The face of the target considered here sets a mixed chemical problem. Aromatic residues (Phe49, Phe94, Phe100, Trp118 and Trp154) offer greasy surface, but Arg45, Lys104 and Arg117 place positive charge among them, and loops rich in glycine and serine present mainly backbone and small polar groups. A binder must therefore cover the rings, answer the charges and satisfy the loops at the same time. The target is the cell wall protein phiA from Arthrodermataceae, the fungal family that includes the dermatophytes; the sequence shown may be only one domain of it.

Target sequence: MKLLAIISASLALAGFTTATPPPQTFSIKAKGNPKVPSARFDASRSNIFLNYGDSGAVCEVKPGCPKPKDAVFYLKDSILYLYTGSSNPVQKVFLDRSGFGQGKIGYLTGDGQLPSRWEVQGWTIDGAGNLKFKGKGLIACPTSDPKIKSWTVWADLGIATPGGNKGCLPFTAHTMKTKPVACKYT

The binder is a nanobody, numbered sequentially along the chain shown rather than by an antibody scheme.

Starting binder sequence: QVQLVESGGGSVQAGGSLRLSCAASGYTLSNFVVGWFRQAPGKEREGVAALRTSDGSTYYADSVKGRFTVSLDNAKNTVYLQMNSLKPEDTALYYCAAIRRGIDLHITENQADYWGQGTQVTVSA

The predicted pose of the binder on its target:
């Protein structure tokens, strides 16, 4: 008796067109330099940090999907995004190549026009799982935070003291898959 | 709420000097980064200089380095921009901006917590 085929056909209509799957999301960890904190990237106040204690991010938490400890990213069309889900404006990672910016990495919210010397396109993940911008690695610059020893993440433009920061060091930005928890970063 | 008020703008001949002030009220500038931005007619706003109030560190755009000096007067809760050897290309509306618990000396426009209204600087040939 082959009546099971009819039930299977009815279920096939129910489910295939209604949801866009979440992107493949990841965290990023600093590796490859013992003088740079071995910490994951976080995002707050338009900075990308290592070892930052208070992002202030507001996340869409669910049972079994708690608030992530670190920023959640995805890559689309060579643009690095913070994963904000469908209910929040997009947040894109930029590089400020202007003479004042000197490789500052931050993020902006929404779809507005960029300043002409800000770049958003050129992010890749290589075969070893490492994040690069236009084939180049990143540097970390220590902050002057009196309470914590945080670092900000910058592009490596060959500038000795980018943005006036001293003691900047190269590192490897290693990506690790994470759950797609949507957050709005401050 | 911190309020920032710029003053000291005006007209000057090339080679002259001006001193801009950014007076803060409503909160002491004890743990901020204060930056100066400028916007010339028909151009994008650009960063000029910054000062971190916690340790006195300063940073300058290459176009003004050696000519401009940023400083803090704690007693007056005021940041100054001393502009020397002024050029016609320094003509712009000048803004101060501040970030609470500033991390980098570099301030991007989207990071600033507070903005002043701007003061005009005009440098004639």
């Amino acid at each position: 008796m082959k009546l099971l085929a009819i039930i299977s056909a009815s279920l096939a209509l129910a489910g295939f067109t209604t949801a866009t799957p979440p992107p493949q999301t990841f965290s990023i960890k600093a590796k490859g330099n013992p003088k740079v904190p071995s910490a994951r990237f976080d995002a707050s106040r338009s900075n990308i940090f290592l070892n930052y204690g208070d992002s202030g991010a507001v996340c869409e938490v669910k049972p079994g999907c708690p608030k992530p400890k670190d920023a959640v990213f995805y890559l689309k069309d060579s643009i690095l995004y913070l994963y904000t889900g469908s209910s929040n404006p997009v947040q894109k990672v930029f590089l400020d190549r202007s003479g004042f910016g000197q490789g500052k990495i931050g993020y902006l919210t929404g779809d507005g026009q960029l300043p002409s010397r800000w770049e958003v396109q050129g992010w890749t993940i290589d075969g070893a799982g490492n994040l690069k911008f236009k084939g180049k690695g990143l540097i970390a610059c220590p902050t002057s935070d009196p309470k914590i020893k945080s670092w900000t993440v910058w592009a490596d433009l060959g500038i000795a003291t980018p943005g006036g920061n001293k003691g900047c060091l190269p590192f490897t930005a290693h990506t690790m898959k994470t759950k797609p928890v949507a957050c709005k970063y401050t | 709420q911190v309020q920032l008020v710029e003053s000291g703008g005006g007209s000057v001949q090339a080679g002259g000097s001006l001193r801009l002030s950014c007076a803060a009220s409503g909160y002491t500038l004890s743990n901020f980064v204060v930056g100066w931005f400028r916007q010339a007619p028909g151009k994008e706003r650009e960063g000029v200089a910054a000062l971190r109030t916690s340790d006195g560190s300063t940073y300058y755009a290459d176009s003004v380095k050696g000519r401009f000096t940023v400083s803090l007067d704690n007693a007056k809760n005021t940041v100054y921009l001393q502009m020397n050897s002024l050029k016609p290309e320094d003509t712009a509306l000048y803004y101060c901006a501040a970030i609470r618990r500033g991390i980098d000396l570099h301030i991007t426009e989207n990071q600033a917590d507070y903005w002043g209204q701007g003061t005009q600087v005009t440098v004639s040939a």

Every structure and outcome below is a model's computed opinion of the interface, not a laboratory measurement. In the starting model, the binder's Tyr59, in CDR2, lay against the loops around the target's Phe100 and Gly163, while CDR3 supplied most other contacts. Its Asp104 and Asp113 paired with the target's Lys104 and Arg45, respectively, and the framework residue Glu44 met the target's Pro115 and Ser116. This was the first parent sequence.

Introducing Gln111Glu into the binder kept its predicted affinity for the target about the same, and the parent sequence was retained. Gln111, in CDR3, had hydrogen-bonded to the target's Asn47 and to the backbone of Arg45, and had packed against Ser46. Glu111 kept only the Asn47 bond. Small gains by the neighbouring His106, Thr108 and Asn110 may have offset the loss.

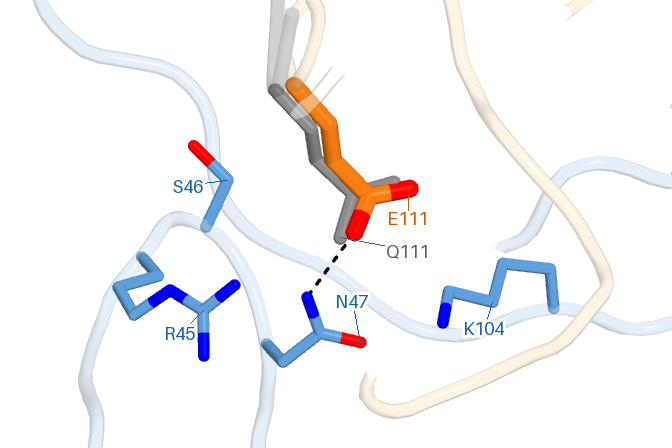
Gln111Glu in close-up, with the old side chain in gray, the new one in orange and the target's Arg45, Ser46, Asn47 and Lys104 in blue. Throughout, dashed lines are the polar contacts of just the one model drawn; the text goes by what most predictions agree on, which may be fewer bonds.

On the matter of Tyr59Ile, binding was predicted to suffer badly, and the substitution was not carried forward. Tyr59 had packed on the target's Phe100, Gln102, Gly163 and Gly164, with hydrogen bonds to Gln102 and to the backbone of Phe100. Ile59 touched only Phe100 and Gly163. It is greasy but has neither ring nor hydroxyl, which probably left this patch poorly covered.

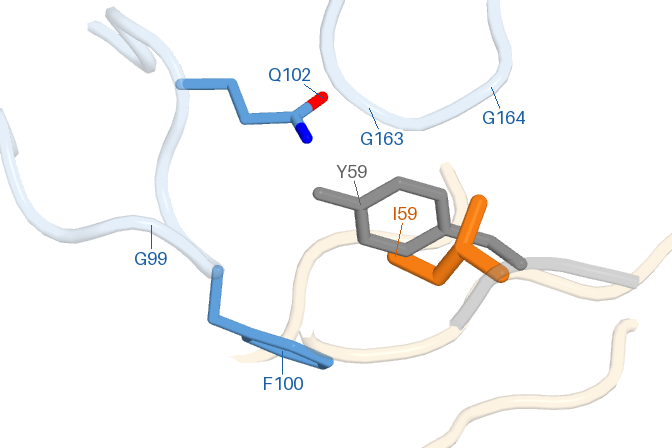
Tyr59Ile beside the target's Gly99, Phe100, Gln102, Gly163 and Gly164.

Arg101Lys was worth a look, because it was not predicted to move binding appreciably; the parent sequence stayed in place. The CDR3 residue at 101 lay close to the target's Arg45, a neighbour of like charge, and bonded to it through its own backbone. Lys101 kept both the positive charge and that backbone bond, so a near-neutral result seems reasonable.

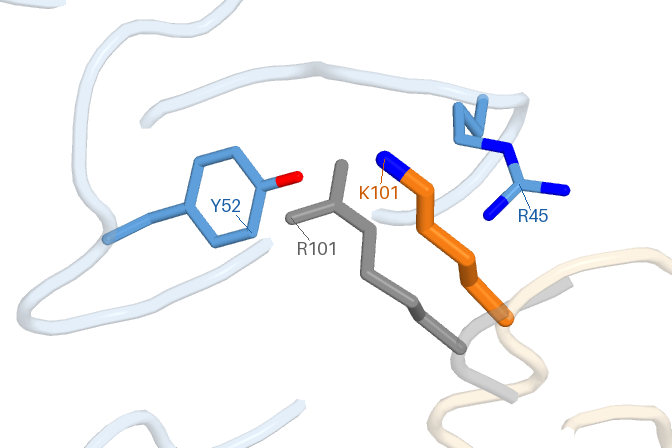
Arg101Lys near the target's Arg45 and Tyr52.

Introducing Arg100Asp + Leu105Gly into the binder lowered its predicted affinity for the target severely, and the pair was dropped. The backbone bond from residue 100 to the target's Arg45 disappeared, while Gly105 formed a backbone-to-backbone bond with Gly101. The whole pose shifted: the binder's Arg52 gained contacts with Phe100 and Gly163, but Glu44 lost its hold on Pro115 and Ser116. Glycine removes a greasy side chain and aspartate reverses a charge, yet the candidate cannot show which change did the harm.

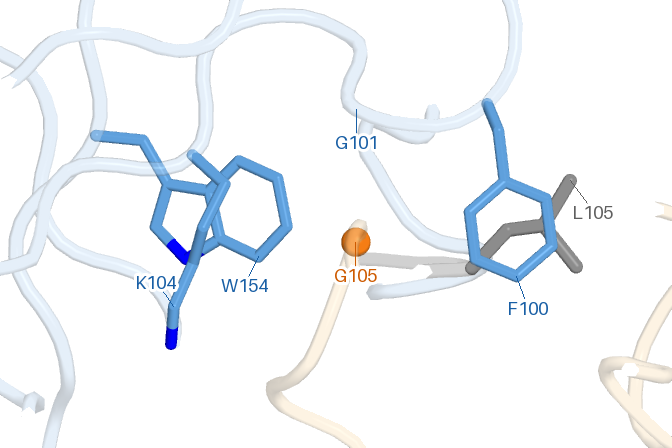
Leu105Gly, from the paired candidate, with the old binder laid onto the new pose and the target's Phe100, Gly101, Lys104 and Trp154 drawn.

On the matter of Tyr59Val, binding was predicted to suffer plainly, and the parent sequence was kept. Val59 retained contact with the target's Phe100 but lost the packing on Gln102 and the two glycines, along with both hydrogen bonds. The binder's Arg101 also lost its backbone bond to the target's Arg45. Valine is probably too small to replace the tyrosine's broad contact.

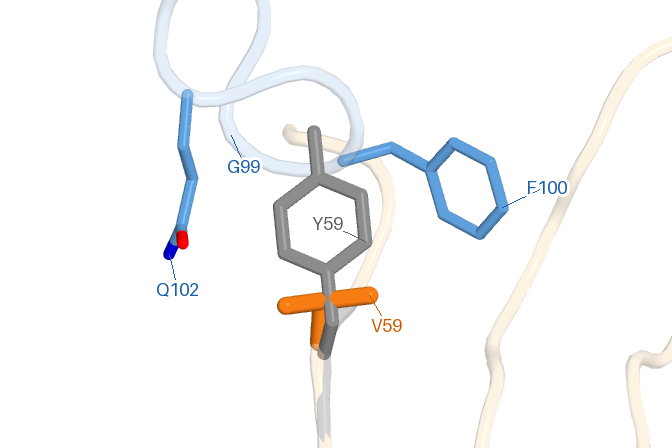
Tyr59Val, with the old binder laid onto the new pose, beside the target's Gly99, Phe100 and Gln102.

Arg52Ile + Tyr59Arg was worth a look, because it was predicted to impair binding to the target heavily; neither change was carried forward. In the parent sequence, Arg52 in CDR2 had hydrogen-bonded to the target's Ser144, and Tyr59 had covered the Phe100 region. The model could not place either new residue dependably, so no contact-level explanation is available, and this candidate alone does not divide the blame.

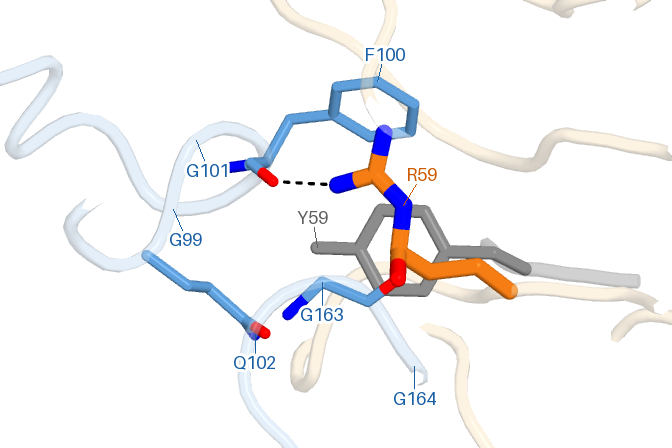
Tyr59Arg, from the paired candidate, near the target's Gly99, Phe100, Gly101, Gln102, Gly163 and Gly164.

Introducing Ile107Trp into the binder lowered its predicted affinity for the target, and the parent sequence remained unchanged. Ile107, in CDR3, had made only slight contact with the target's Phe100, and Trp107 made no lasting contact at all. The much bulkier side chain may have fitted poorly, although the contacts lost were too few to account for the result.

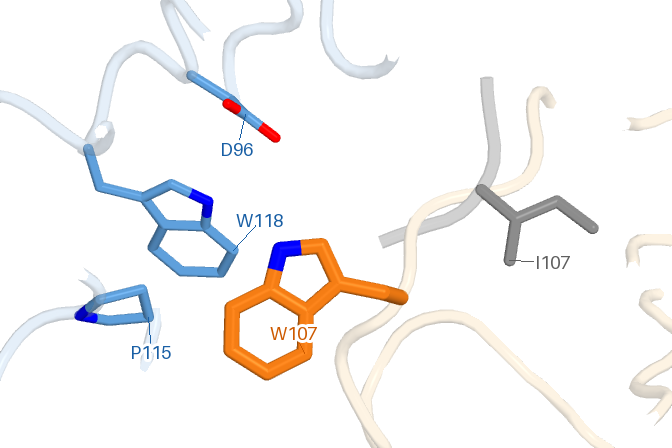
Ile107Trp, with the old binder laid onto the new pose and the target's Asp96, Pro115 and Trp118 drawn.

On the matter of Asp55Leu, binding was predicted to be essentially unaffected, and the parent sequence was again retained. Asp55, in CDR2, had only grazed the target's Ser144, and Leu55 did the same. The binder's His106 lost its packing on Phe100, without an evident cost. A residue so marginal to the interface probably has little influence, whether charged or greasy.

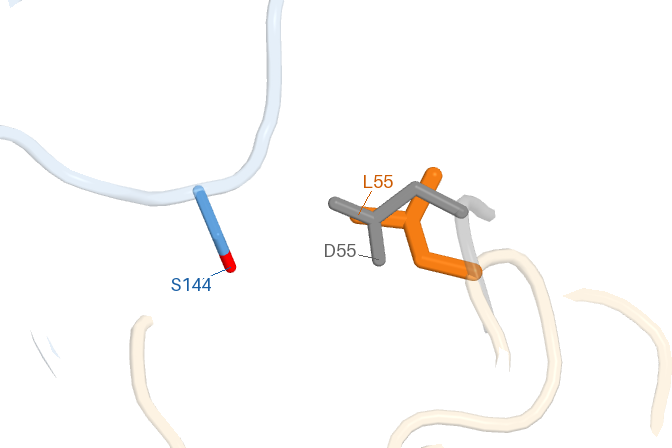
Asp55Leu at the edge of the interface, near the target's Ser144.

Ile107Phe was worth a look, because it was predicted to improve binding to the target, and it became part of the new parent sequence. Phe107 itself still made only slight contact with the target's Phe100. The gains lay nearby: the binder's His106 bonded to the backbone of Phe100 and packed on Gly163, and Asn110 packed on Trp118. The aromatic ring may have helped CDR3 settle, but its own contacts do not explain the improvement.

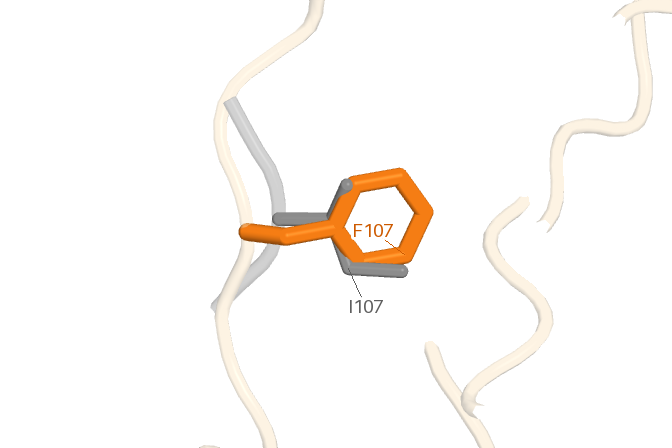
Ile107Phe in CDR3, where no target residue lies close enough to be drawn.

Introducing Leu105Phe + Thr108Asn into the binder lowered its predicted affinity for the target sharply, and the parent sequence with Phe107 was kept. Leu105 had lightly touched the target's Gly163, while Thr108 had packed on Phe94 and Trp118. Neither replacement was placed reliably by the model. Asparagine is more polar than threonine and may suit those aromatic neighbours less well, but the two effects cannot be separated.

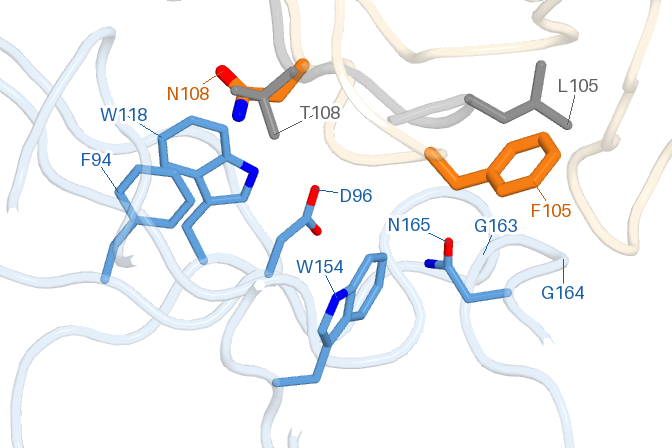
Leu105Phe + Thr108Asn, with the target's Phe94, Asp96, Trp118, Trp154, Gly163, Gly164 and Asn165.

On the matter of Leu105Tyr, binding was predicted to suffer, and the substitution was left behind. Tyr105 packed on the target's Gly164, where Leu105 had made only a light contact with Gly163. Gaining that contact evidently did not guarantee a better prediction. Tyrosine's larger, more polar side chain may be a poorer fit here, though the contacts do not show why.

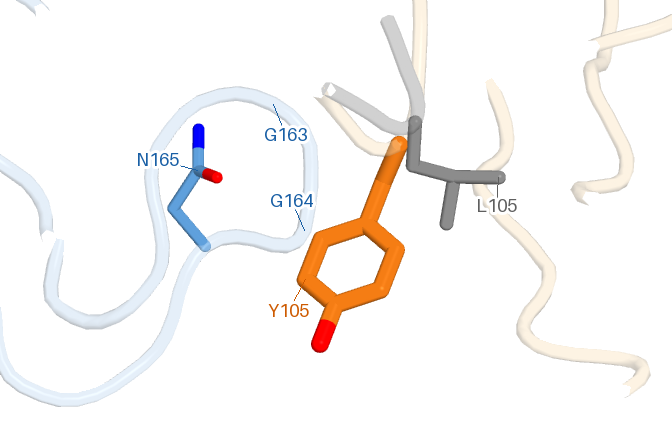
Leu105Tyr near the target's Gly163, Gly164 and Asn165.

Tyr59Arg was worth a look, because it was predicted to impair binding to the target severely, and Tyr59 was kept. Here the arginine was tested without a change at position 52, and the model again failed to settle on a placement for it. Replacing an aromatic side chain with a charged one probably forfeited the packing on the target's Phe100 and its neighbours. Arginine at 59 was thus predicted to be harmful by itself.

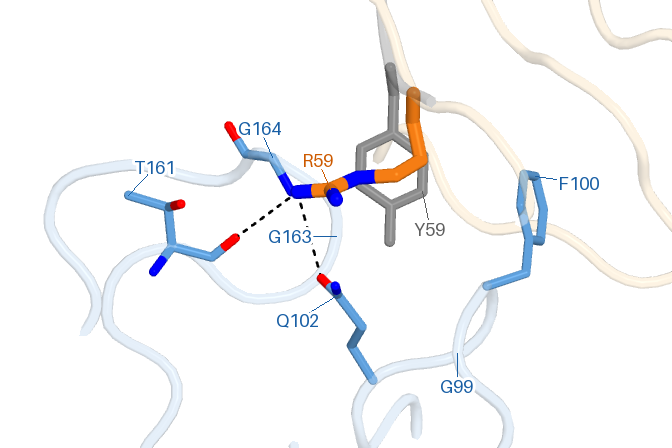
Tyr59Arg alone, with the target's Gly99, Phe100, Gln102, Thr161, Gly163 and Gly164.

Introducing Tyr59Phe + Asp104Gln into the binder raised its predicted affinity for the target, and both changes entered the parent sequence. Phe59 kept its packing on the target's Phe100, Gln102 and Gly163 but gave up the tyrosine's hydrogen bonds. Gln104, in CDR3, exchanged a salt bridge with the target's Lys104 and contacts with Thr152 for a hydrogen bond to Asn47. The binder's Asp62 also reached Gly99 and Gln102. Retaining the ring at 59 probably preserved the packing, but the gain belongs to the pair.

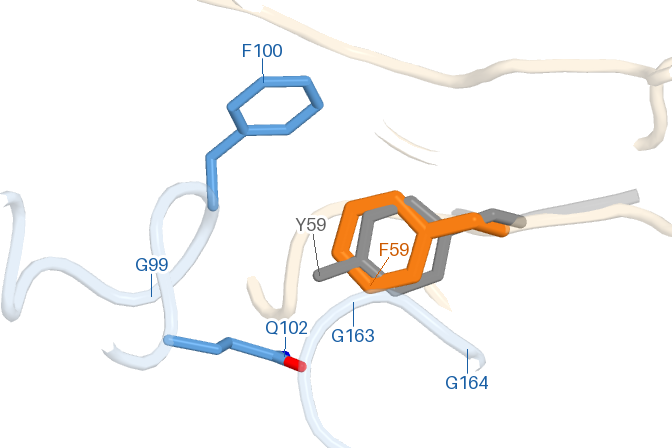
Tyr59Phe, from the paired candidate, beside the target's Gly99, Phe100, Gln102, Gly163 and Gly164.

On the matter of Thr108Ile + Asp113Val, binding was predicted to suffer greatly, and the parent sequence stood. Ile108 still packed on the target's Phe94 and Trp118 but no longer on Lys104. Val113 made no steady contact, whereas Asp113 had formed a salt bridge with Arg45. Losing a negative charge opposite an arginine is a plausible cause, although the share due to Ile108 remains unknown.

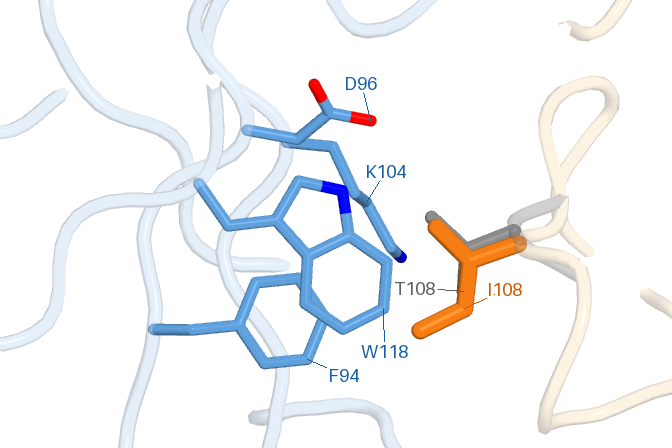
Thr108Ile, from the paired candidate, near the target's Phe94, Asp96, Lys104 and Trp118.

Phe59Tyr + Ile103Leu was worth a look, because it was not predicted to move binding much either way, and the parent sequence kept Phe59 and Ile103. Tyr59 recovered its hydrogen bonds to the target's Gln102 and the backbone of Phe100. Leu103 reproduced the contacts of Ile103, including packing on Phe49, Thr143 and Asp145. The similar size and greasiness of leucine and isoleucine fit that result, but a small gain at one position could have hidden a small loss at the other.

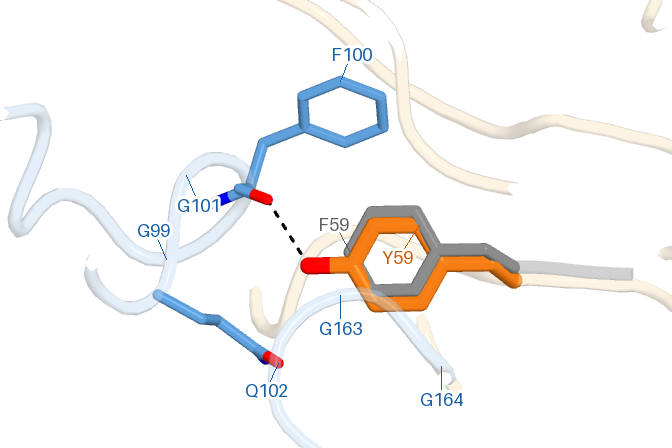
Phe59Tyr, from the paired candidate, with the target's Gly99, Phe100, Gly101, Gln102, Gly163 and Gly164.

The best design overall was therefore the parent sequence carrying Tyr59Phe, Asp104Gln and Ile107Phe, predicted to bind far better than the starting binder.

Final binder sequence: QVQLVESGGGSVQAGGSLRLSCAASGYTLSNFVVGWFRQAPGKEREGVAALRTSDGSTFYADSVKGRFTVSLDNAKNTVYLQMNSLKPEDTALYYCAAIRRGIQLHFTENQADYWGQGTQVTVSA

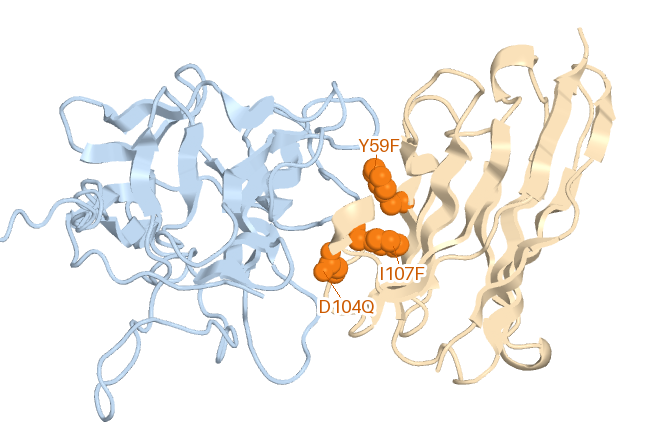
The whole final complex, with the target in pale blue, the binder in pale orange and the side chains that differ from the start as orange spheres.

Taken together, the predictions favored a binder that kept an aromatic residue at 59, against the target's Phe100 and its glycine-rich surroundings. Isoleucine, valine and arginine all fared worse there. Phenylalanine and tyrosine both appeared acceptable, though each was compared only alongside another change. At 107, phenylalanine was favored over isoleucine and tryptophan was not, so aromatic character alone was not enough.

Leucine was the safest choice at 105: tyrosine was predicted to be worse, and glycine and phenylalanine appeared only in failing pairs. Threonine at 108, facing the target's Phe94 and Trp118, and an acid at 113, facing Arg45, also merit keeping, with the caution that neither was tested alone. Glutamine at 104 belonged to a favorable pair, which suggests that the salt bridge to the target's Lys104 was dispensable in that setting. Positions 55, 101 and 111 tolerated the single changes tried. Glu44, whose contacts with Pro115 and Ser116 persisted in the final model, was never varied, so its importance remains an inference.

The predictions advised most clearly against arginine or a small aliphatic side chain at 59, and against tryptophan at 107. They also gave reason for caution about removing the acid at 113, or combining aspartate at 100 with glycine at 105.